Target, an HPr family phosphocarrier protein from Eubacteriales: MVSKEFTINNELGLHMRPASLLSQMAAKYQSNITVKYNGKDFNCKSVMLLMTALIKKGSEIELVCDGPDEAEALEALSAFIDSGMGD

Starting binder, a nanobody: QVQLQESGGGLVQAGGSLRLSCAASGQTFNIVIMGWFRQAPGKEREFVALIWIRSGRTYYADSVQGRFTISRDNAETTVYLQMNSLKPEDTAVYYCAALVRNPYDPDRYDDYWGQGTQVTVSS

Here is the predicted structure of the unmutated complex.
Amino acid sequence: MVSKEFTINNELGLHMRPASLLSQMAAKYQSNITVKYNGKDFNCKSVMLLMTALIKKGSEIELVCDGPDEAEALEALSAFIDSGMGD
Amino acid sequence: QVQLQESGGGLVQAGGSLRLSCAASGQTFNIVIMGWFRQAPGKEREFVALIWIRSGRTYYADSVQGRFTISRDNAETTVYLQMNSLKPEDTAVYYCAALVRNPYDPDRYDDYWGQGTQVTVSS
Repeated sequence: MVSKEFTINNELGLHMRPASLLSQMAAKYQSNITVKYNGKDFNCKSVMLLMTALIKKGSEIELVCDGPDEAEALEALSAFIDSGMGD
Repeated sequence: QVQLQESGGGLVQAGGSLRLSCAASGQTFNIVIMGWFRQAPGKEREFVALIWIRSGRTYYADSVQGRFTISRDNAETTVYLQMNSLKPEDTAVYYCAALVRNPYDPDRYDDYWGQGTQVTVSS
């Protein structure tokens, strides 16, 4: 199990477009991938659940990857989050 | 596999009400959560309301809290969105969504989406 913390800088937060792209990328990995926010866990592979989190600009999240490809998943998803998730 | 069909959209005057329905078909036993999202012209799709099918627990976006109510039928295959005190800002295509547990891998979940139903609120 590996994890990393991020501050979300997207102007509209984790809205539909970044949520869709993040979940599509996460779905390529075997590991369980979780977004932790405000003491709650959200399945990163579900756009529906990610959008219900209401993660806004300036929010701090933790990305947790747990499984056989956890290190590769964390590295790829971290780079994508740091790039602004297509915004 | 799950299919979702929305109905009940239409044109309504500001201050009015509409009730949307979303019927789920297919392998509906594994539905965990159903919900409503909406997309206005030129905007991103946004969360509206969510219901945990078995418990009936609900959750709402702040913009609709107190005006919209999500509910389910006794068979737990249809959800409704009662929309009261409608505003022009509520004009959007409303999408039904379902979170479904994979029947062959209980650690996997899939999102399913309906085709959408137009709601137009005139001033």

The site centres on the target's hydrophobic helical patch of Val47, Met48, Leu49 and Thr52, beside loop residue Ser46. Binder residues Ile33, Phe37, Ala97, Leu99 and Asp111 surround Met48. Numbering is sequential along each chain, without an antibody scheme.

All structures and binding outcomes here are computed predictions, not assay results. Each round mutates the template, the best binder so far.

## Round 1

Problem: Binder Arg108 has no steady target contact, and Tyr109 grazes target Asn43. In what direction, if any, would R108W/Y109I move binding?

Solution: Downward, by prediction, so the starting template stays. No reliable pose emerges, which these sparse contacts do not explain.

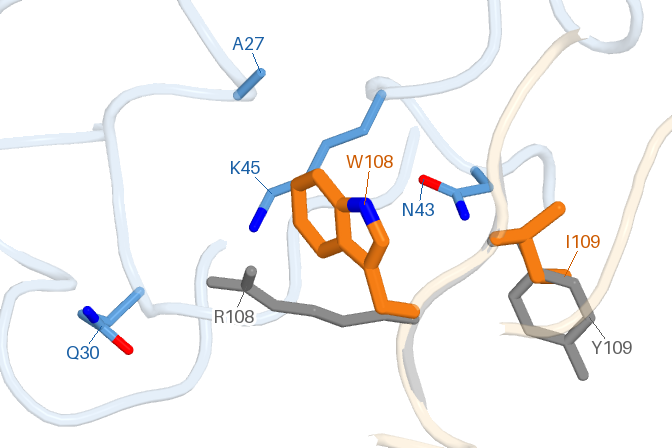
R108W/Y109I on the earlier pose, with old side chains gray, new ones orange, and target Ala27, Gln30, Asn43 and Lys45 blue. Only one of the repeated predictions is pictured each time, with dashes for its possible hydrogen bonds; the discussion ignores those that don't recur across predictions.

## Round 2

Problem: Binder Ile33 and Leu99 touch target Met48, Leu99 also meets Leu49, and Asp111 hydrogen-bonds to target Ser46 and the Val47 and Met48 backbone. What's the verdict on I33H/L99G/D111Y?

Solution: Favourable: predicted binding improves, making this the template. His33 contacts target Met48 and Leu49, Gly99 loses steady contact, and Tyr111 keeps the Ser46 bond. The pose shifts, bringing binder Trp52 against Leu49 and letting binder Glu44 hydrogen-bond to target His15 and the Met16 backbone. These gains may explain the result, but no mutation is isolated.

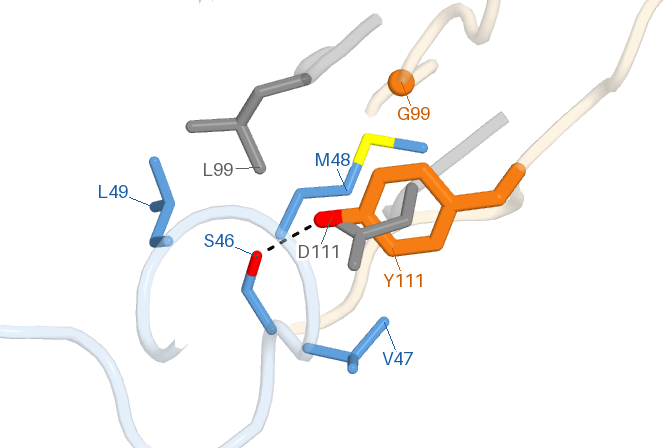
D111Y and L99G beside target Ser46, Val47, Met48 and Leu49.

## Round 3

Problem: Binder His33 and Trp52 share target Leu49, while Asp107's backbone bonds to target Asn43. Could you tell me whether H33Y/W52F/D107N tends to improve or spoil binding?

Solution: It spoils predicted binding badly and is dropped. No convincing complex forms; perhaps the larger Tyr33 crowds the helix.

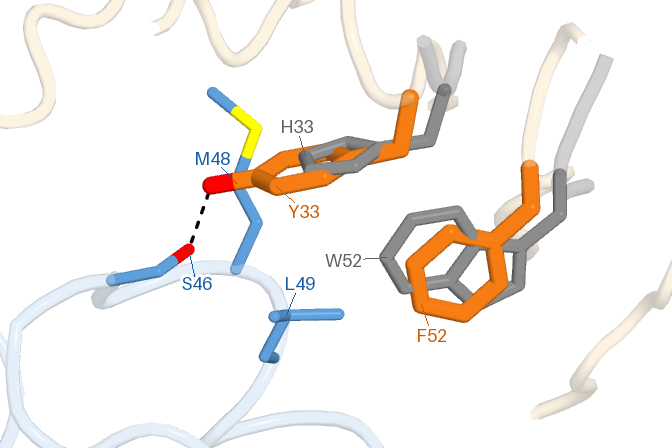
H33Y and W52F near target Ser46, Met48 and Leu49.

## Round 4

Problem: Binder Asp107 holds target Asn43 through its backbone, and Tyr111 bonds to target Ser46 while covering Val47 and Met48. What is the expected outcome of D107L/Y111S?

Solution: Probably much improved binding, and both mutations are kept. Leu107 retains the backbone bond and adds packing against target Asn32, while Ser111 only brushes the helix. Binder Phe37 trades target Met16 for Met51. An uncharged side chain at 107 may be easier to bury, though either mutation could be responsible.

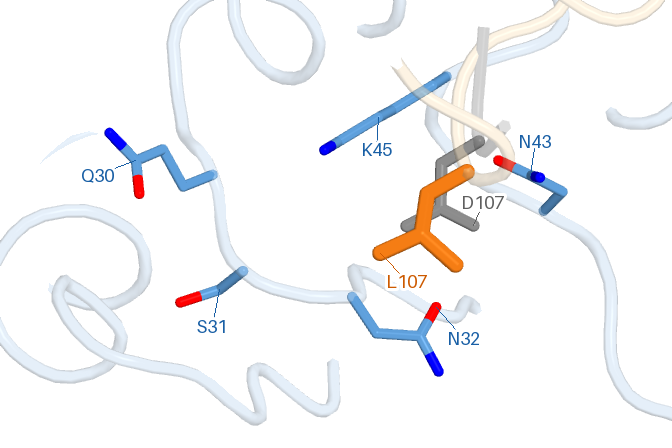
D107L among target Gln30, Ser31, Asn32, Asn43 and Lys45.

## Round 5

Problem: Binder Tyr59 rests on target Thr52, and Ala98 skims target Met48. Does Y59S/A98W weaken or strengthen the association?

Solution: It weakens it in the model, so the template stands. Ser59 hardly reaches Thr52, Trp98 gains no packing, and binder Glu44 loses some contact with target His15 and Met16. Those uncompensated losses are the likely cost.

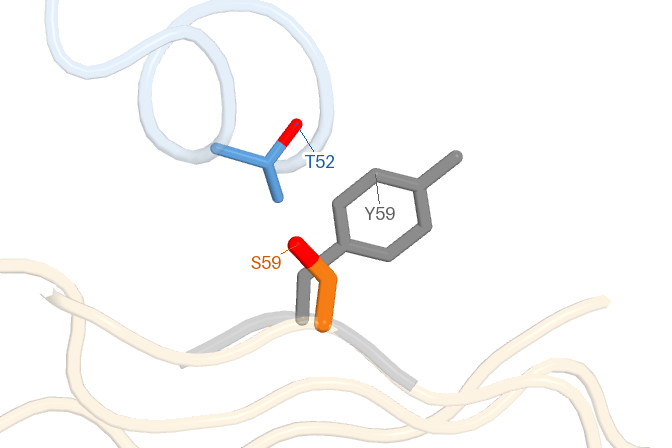
Y59S beside target Thr52.

## Round 6

Problem: Binder Gly99 makes only glancing contact with target Met48. Weaker or stronger: the binder with G99Y?

Solution: Much weaker, by prediction, and it is discarded. No dependable pose appears, suggesting that this template cannot accommodate the ring.

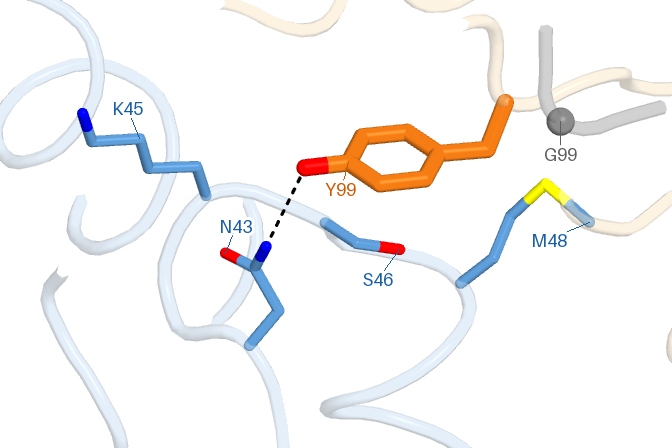
G99Y near target Asn43, Lys45, Ser46 and Met48.

## Round 7

Problem: Binder Ala97 sits against target Met48, which Gly99 just reaches. In what direction would A97S/G99L move binding?

Solution: Sharply downward in the model, with no trustworthy pose, and neither mutation is kept. A hydroxyl at 97 may suit the oily methionine poorly, or leucine may crowd this arrangement.

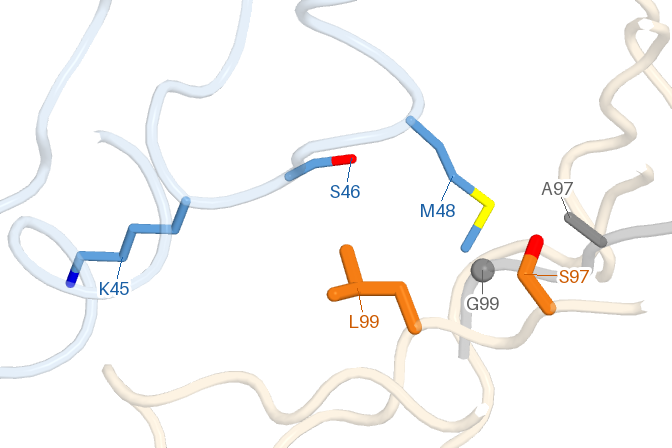
A97S/G99L near target Lys45, Ser46 and Met48.

## Round 8

Problem: Binder Trp52, in CDR2, leans on target Leu49. What's the verdict on W52I?

Solution: Favourable: predicted binding improves, and Ile52 joins the template. It only grazes Leu49, while binder Phe37 regains target Met16. The smaller side chain may let the framework settle better.

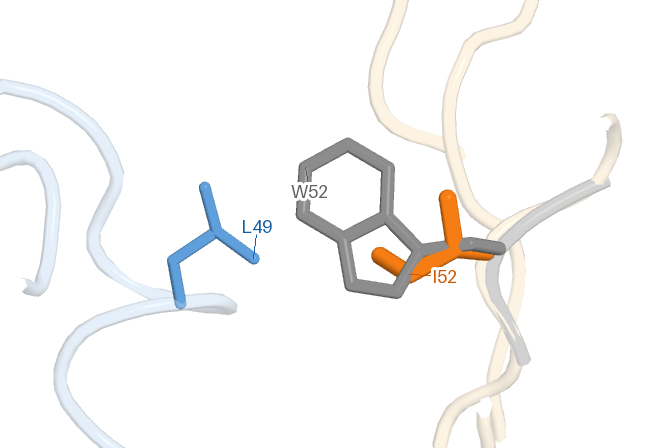
W52I beside target Leu49.

## Round 9

Problem: Binder Leu50 contacts target Met48 and Thr52, and Ser111 brushes target Val47 and Met48. Could you say whether L50G/S111K tends to improve or spoil binding?

Solution: It spoils modelled binding severely, so the template holds. The pose becomes uncertain. Glycine probably removes useful packing, and lysine may bring an unwelcome charge to the helix.

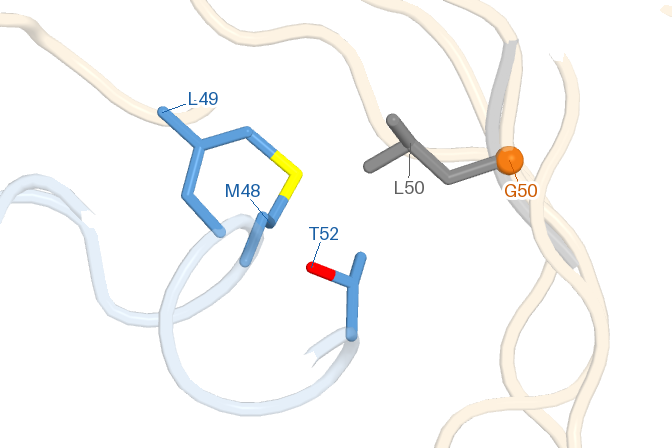
L50G on the earlier pose, with target Met48, Leu49 and Thr52.

## Round 10

Problem: Binder His33 lies against target Met48 and Leu49, and Ile52 scarcely meets the latter. What is the expected outcome of H33I/I52F?

Solution: Probably greatly diminished binding, and the pair is dropped. No reliable pose remains. Since the starting design accommodates Ile33 alongside an aromatic residue at 52, the cause is unclear.

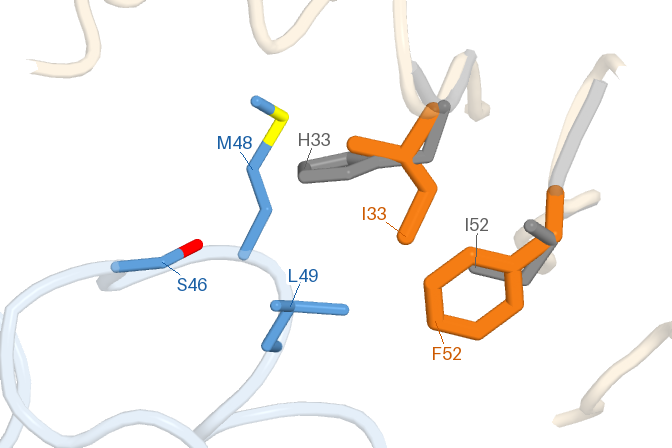
H33I/I52F on the earlier pose, with target Ser46, Met48 and Leu49.

## Round 11

Problem: Binder Arg108 now bonds to the target's Ala27 backbone, close to its similarly charged Lys45, while Ser111 skims the helix. Does R108W/S111F weaken or strengthen the association?

Solution: It greatly weakens the predicted association, leaving the template unchanged. No convincing pose is found. Losing a hydrogen bond and adding bulky rings may outweigh any relief from charge repulsion.

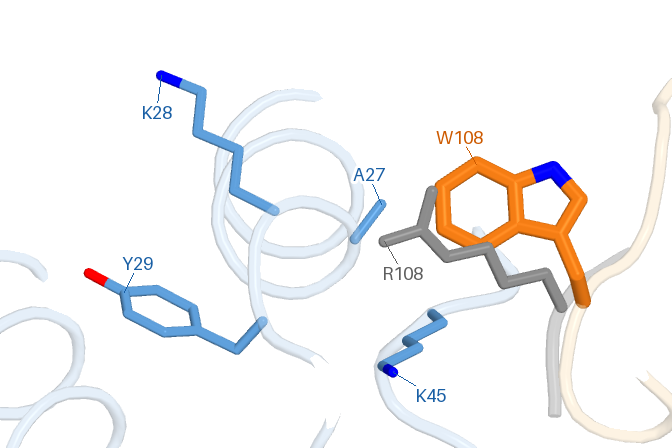
R108W on the earlier pose, with target Ala27, Lys28, Tyr29 and Lys45.

## Round 12

Problem: Binder Gly99 grazes target Met48, while Leu107 touches target Asn32 and bonds through its backbone to Asn43. Weaker or stronger: the binder with G99L/L107D?

Solution: Far weaker, as computed, and both reversions are rejected. The pose is unresolved; lost packing at 107 or added bulk at 99 could be responsible.

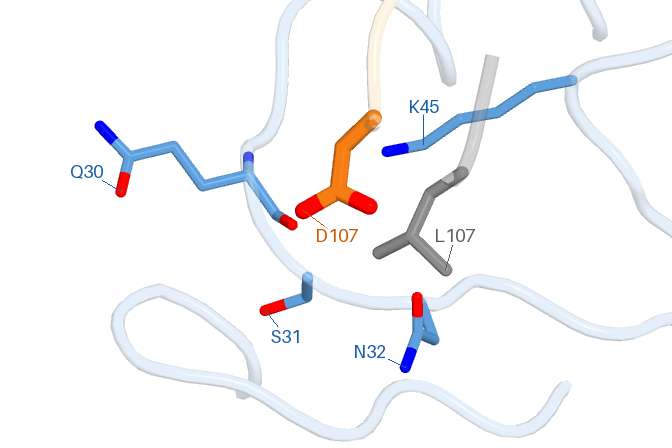
L107D near target Gln30, Ser31, Asn32 and Lys45.

## Round 13

Problem: Binder Gly99 and Ser111 both touch target Met48 only lightly. In what direction would G99Y/S111D move binding?

Solution: Upward, by prediction, giving a new template. In a shifted pose, Tyr99 hydrogen-bonds to target Asn43 and covers Ser46, Met48 and Leu49. Asp111 again bonds to target Ser46 and the Val47 and Met48 backbone, plausibly because a carboxylate suits the free amides at a helix's start. Binder Arg45 gains target Met16 and binder Trp113 gains Met48, while binder His33 loses its packing and Phe37 leaves Met16.

Tyr99 fares badly in round 6, so it may depend on Asp111, although Ile52 also distinguishes the two variants.

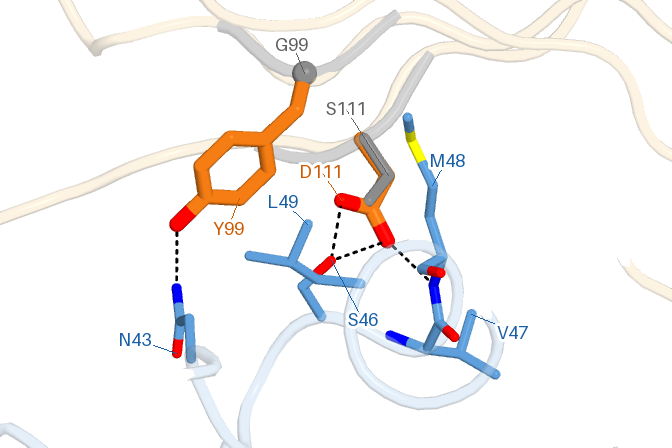
G99Y/S111D with the old binder laid onto the new pose, near target Asn43, Ser46, Val47, Met48 and Leu49.

## Round 14

Problem: Binder Tyr59 now just reaches target Lys40. What's the verdict on Y59L?

Solution: Neutral. Predicted binding is about the same, so Tyr59 stays. Leu59 settles against target Thr52, apparently adding little where binder Phe47 and Leu50 already make contact.

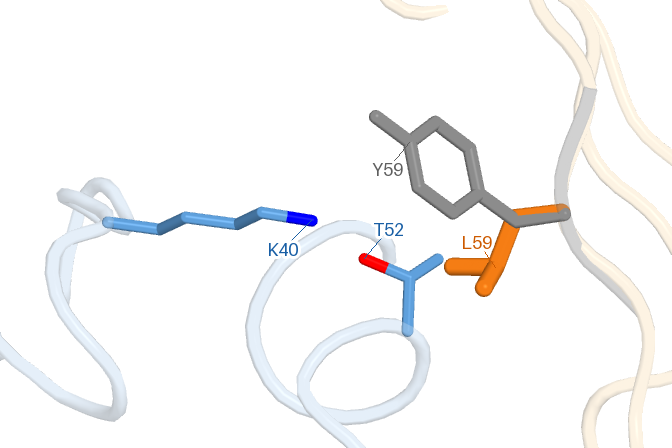
Y59L with target Lys40 and Thr52.

## Round 15

Problem: Binder Ala97 contacts target Met48, while Leu107 and Tyr109 brush target Asn32 and Asn43, respectively. Could you tell me whether A97H/L107H/Y109R tends to improve or spoil binding?

Solution: It spoils predicted binding badly and is set aside. No credible pose emerges. Histidine may be too large at 97, though the other mutations could contribute.

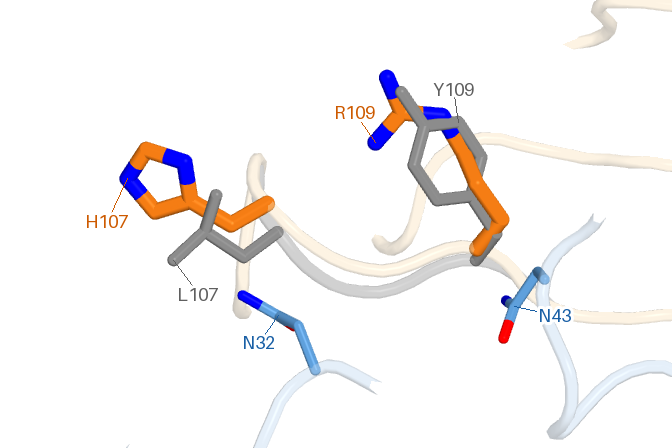
L107H and Y109R on the earlier pose, with target Asn32 and Asn43.

## Round 16

Problem: Binder Leu50 touches target Thr52, while Tyr99 and Asp111 hydrogen-bond to target Asn43 and Ser46, respectively, and flank Met48. What is the expected outcome of L50S/Y99W/D111V?

Solution: Probably much diminished binding, so the template remains. The binder cannot be placed reliably, plausibly because it loses the tyrosine hydroxyl, the carboxylate and leucine's packing together.

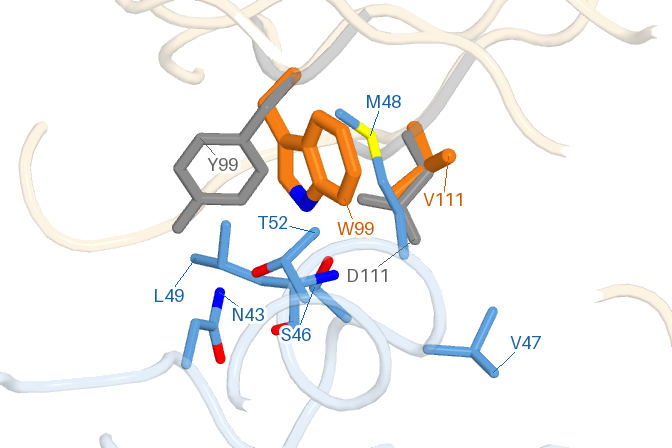
Y99W and D111V on the earlier pose, with target Asn43, Ser46, Met48 and Thr52.

## Round 17

Problem: Binder His33 now skims target Met48 and Leu49, and Leu107 grazes target Asn32. Does H33I/L107D weaken or strengthen the association?

Solution: It weakens it greatly in the model and is dropped. Ile33 packs against both helix residues, but Asp107 has no steady partner, and binder Glu44 and Trp113 lose packing with target His15 and Met48, respectively. Local gains apparently cannot offset the wider losses.

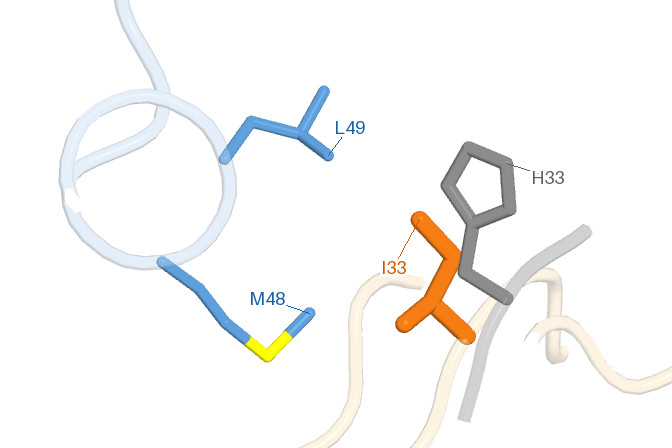
H33I beside target Met48 and Leu49.

## Round 18

Problem: Binder Tyr99 bonds to target Asn43 and lies across Ser46, Met48 and Leu49. Weaker or stronger: the binder with Y99T?

Solution: Far weaker, by prediction, so tyrosine stays. Thr99 hardly reaches target Ser46 and Met48, and binder Asp111 and Trp113 lose packing too, despite gains elsewhere. Threonine seems too short to replace the ring and its distant hydroxyl.

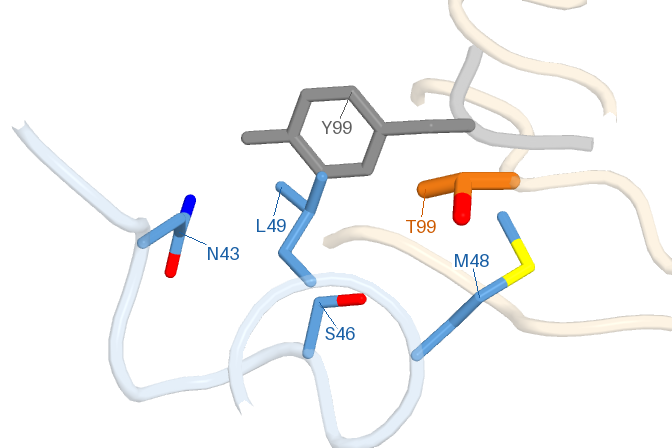
Y99T near target Asn43, Ser46, Met48 and Leu49.

## The resulting design

The best design comes from round 13: QVQLQESGGGLVQAGGSLRLSCAASGQTFNIVHMGWFRQAPGKEREFVALIIIRSGRTYYADSVQGRFTISRDNAETTVYLQMNSLKPEDTAVYYCAAYVRNPYDPLRYDDYWGQGTQVTVSS

It carries I33H/W52I/L99Y/D107L, with Asp111 restored. Its interface is confidently modelled, and its predicted binding is far better than the starting binder's.

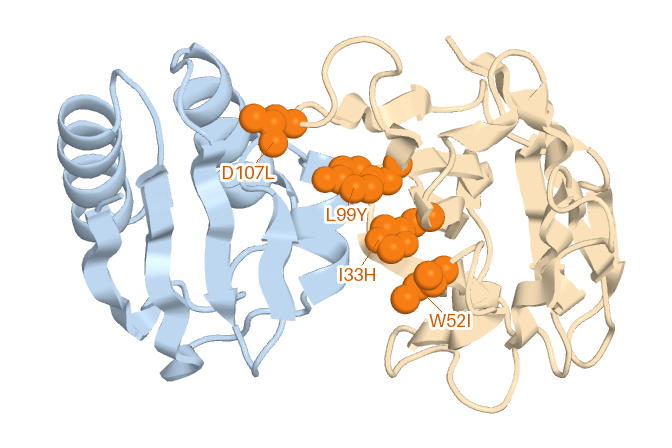
The whole final complex, with the target pale blue, the binder pale orange, and side chains that differ from the start as orange spheres.

## What this target wants

The predictions favour a hydrophobic enclosure for target Met48, built from binder Phe37, Trp113, a small Ala97 and Tyr99. They also favour pairing Tyr99, which reaches target Asn43, with Asp111, which bonds to target Ser46 and the helix backbone.

Around this core, binder Phe47 and Leu50 supply nonpolar cover for target Thr52. Acidic framework residues hold the edges: Glu44 bonds to target His15 and the Met16 and Arg17 backbone, and Asp62 forms a salt bridge with target Lys56. Isoleucine is preferred to tryptophan at binder position 52, while His33 and Leu107 have support only from combined mutations.

The predictions discourage shortening Tyr99 to threonine or introducing it without suitable partners. Less certainly, since these changes come with others, they argue against replacing Ala97, shrinking Leu50 or putting tryptophan at binder position 108.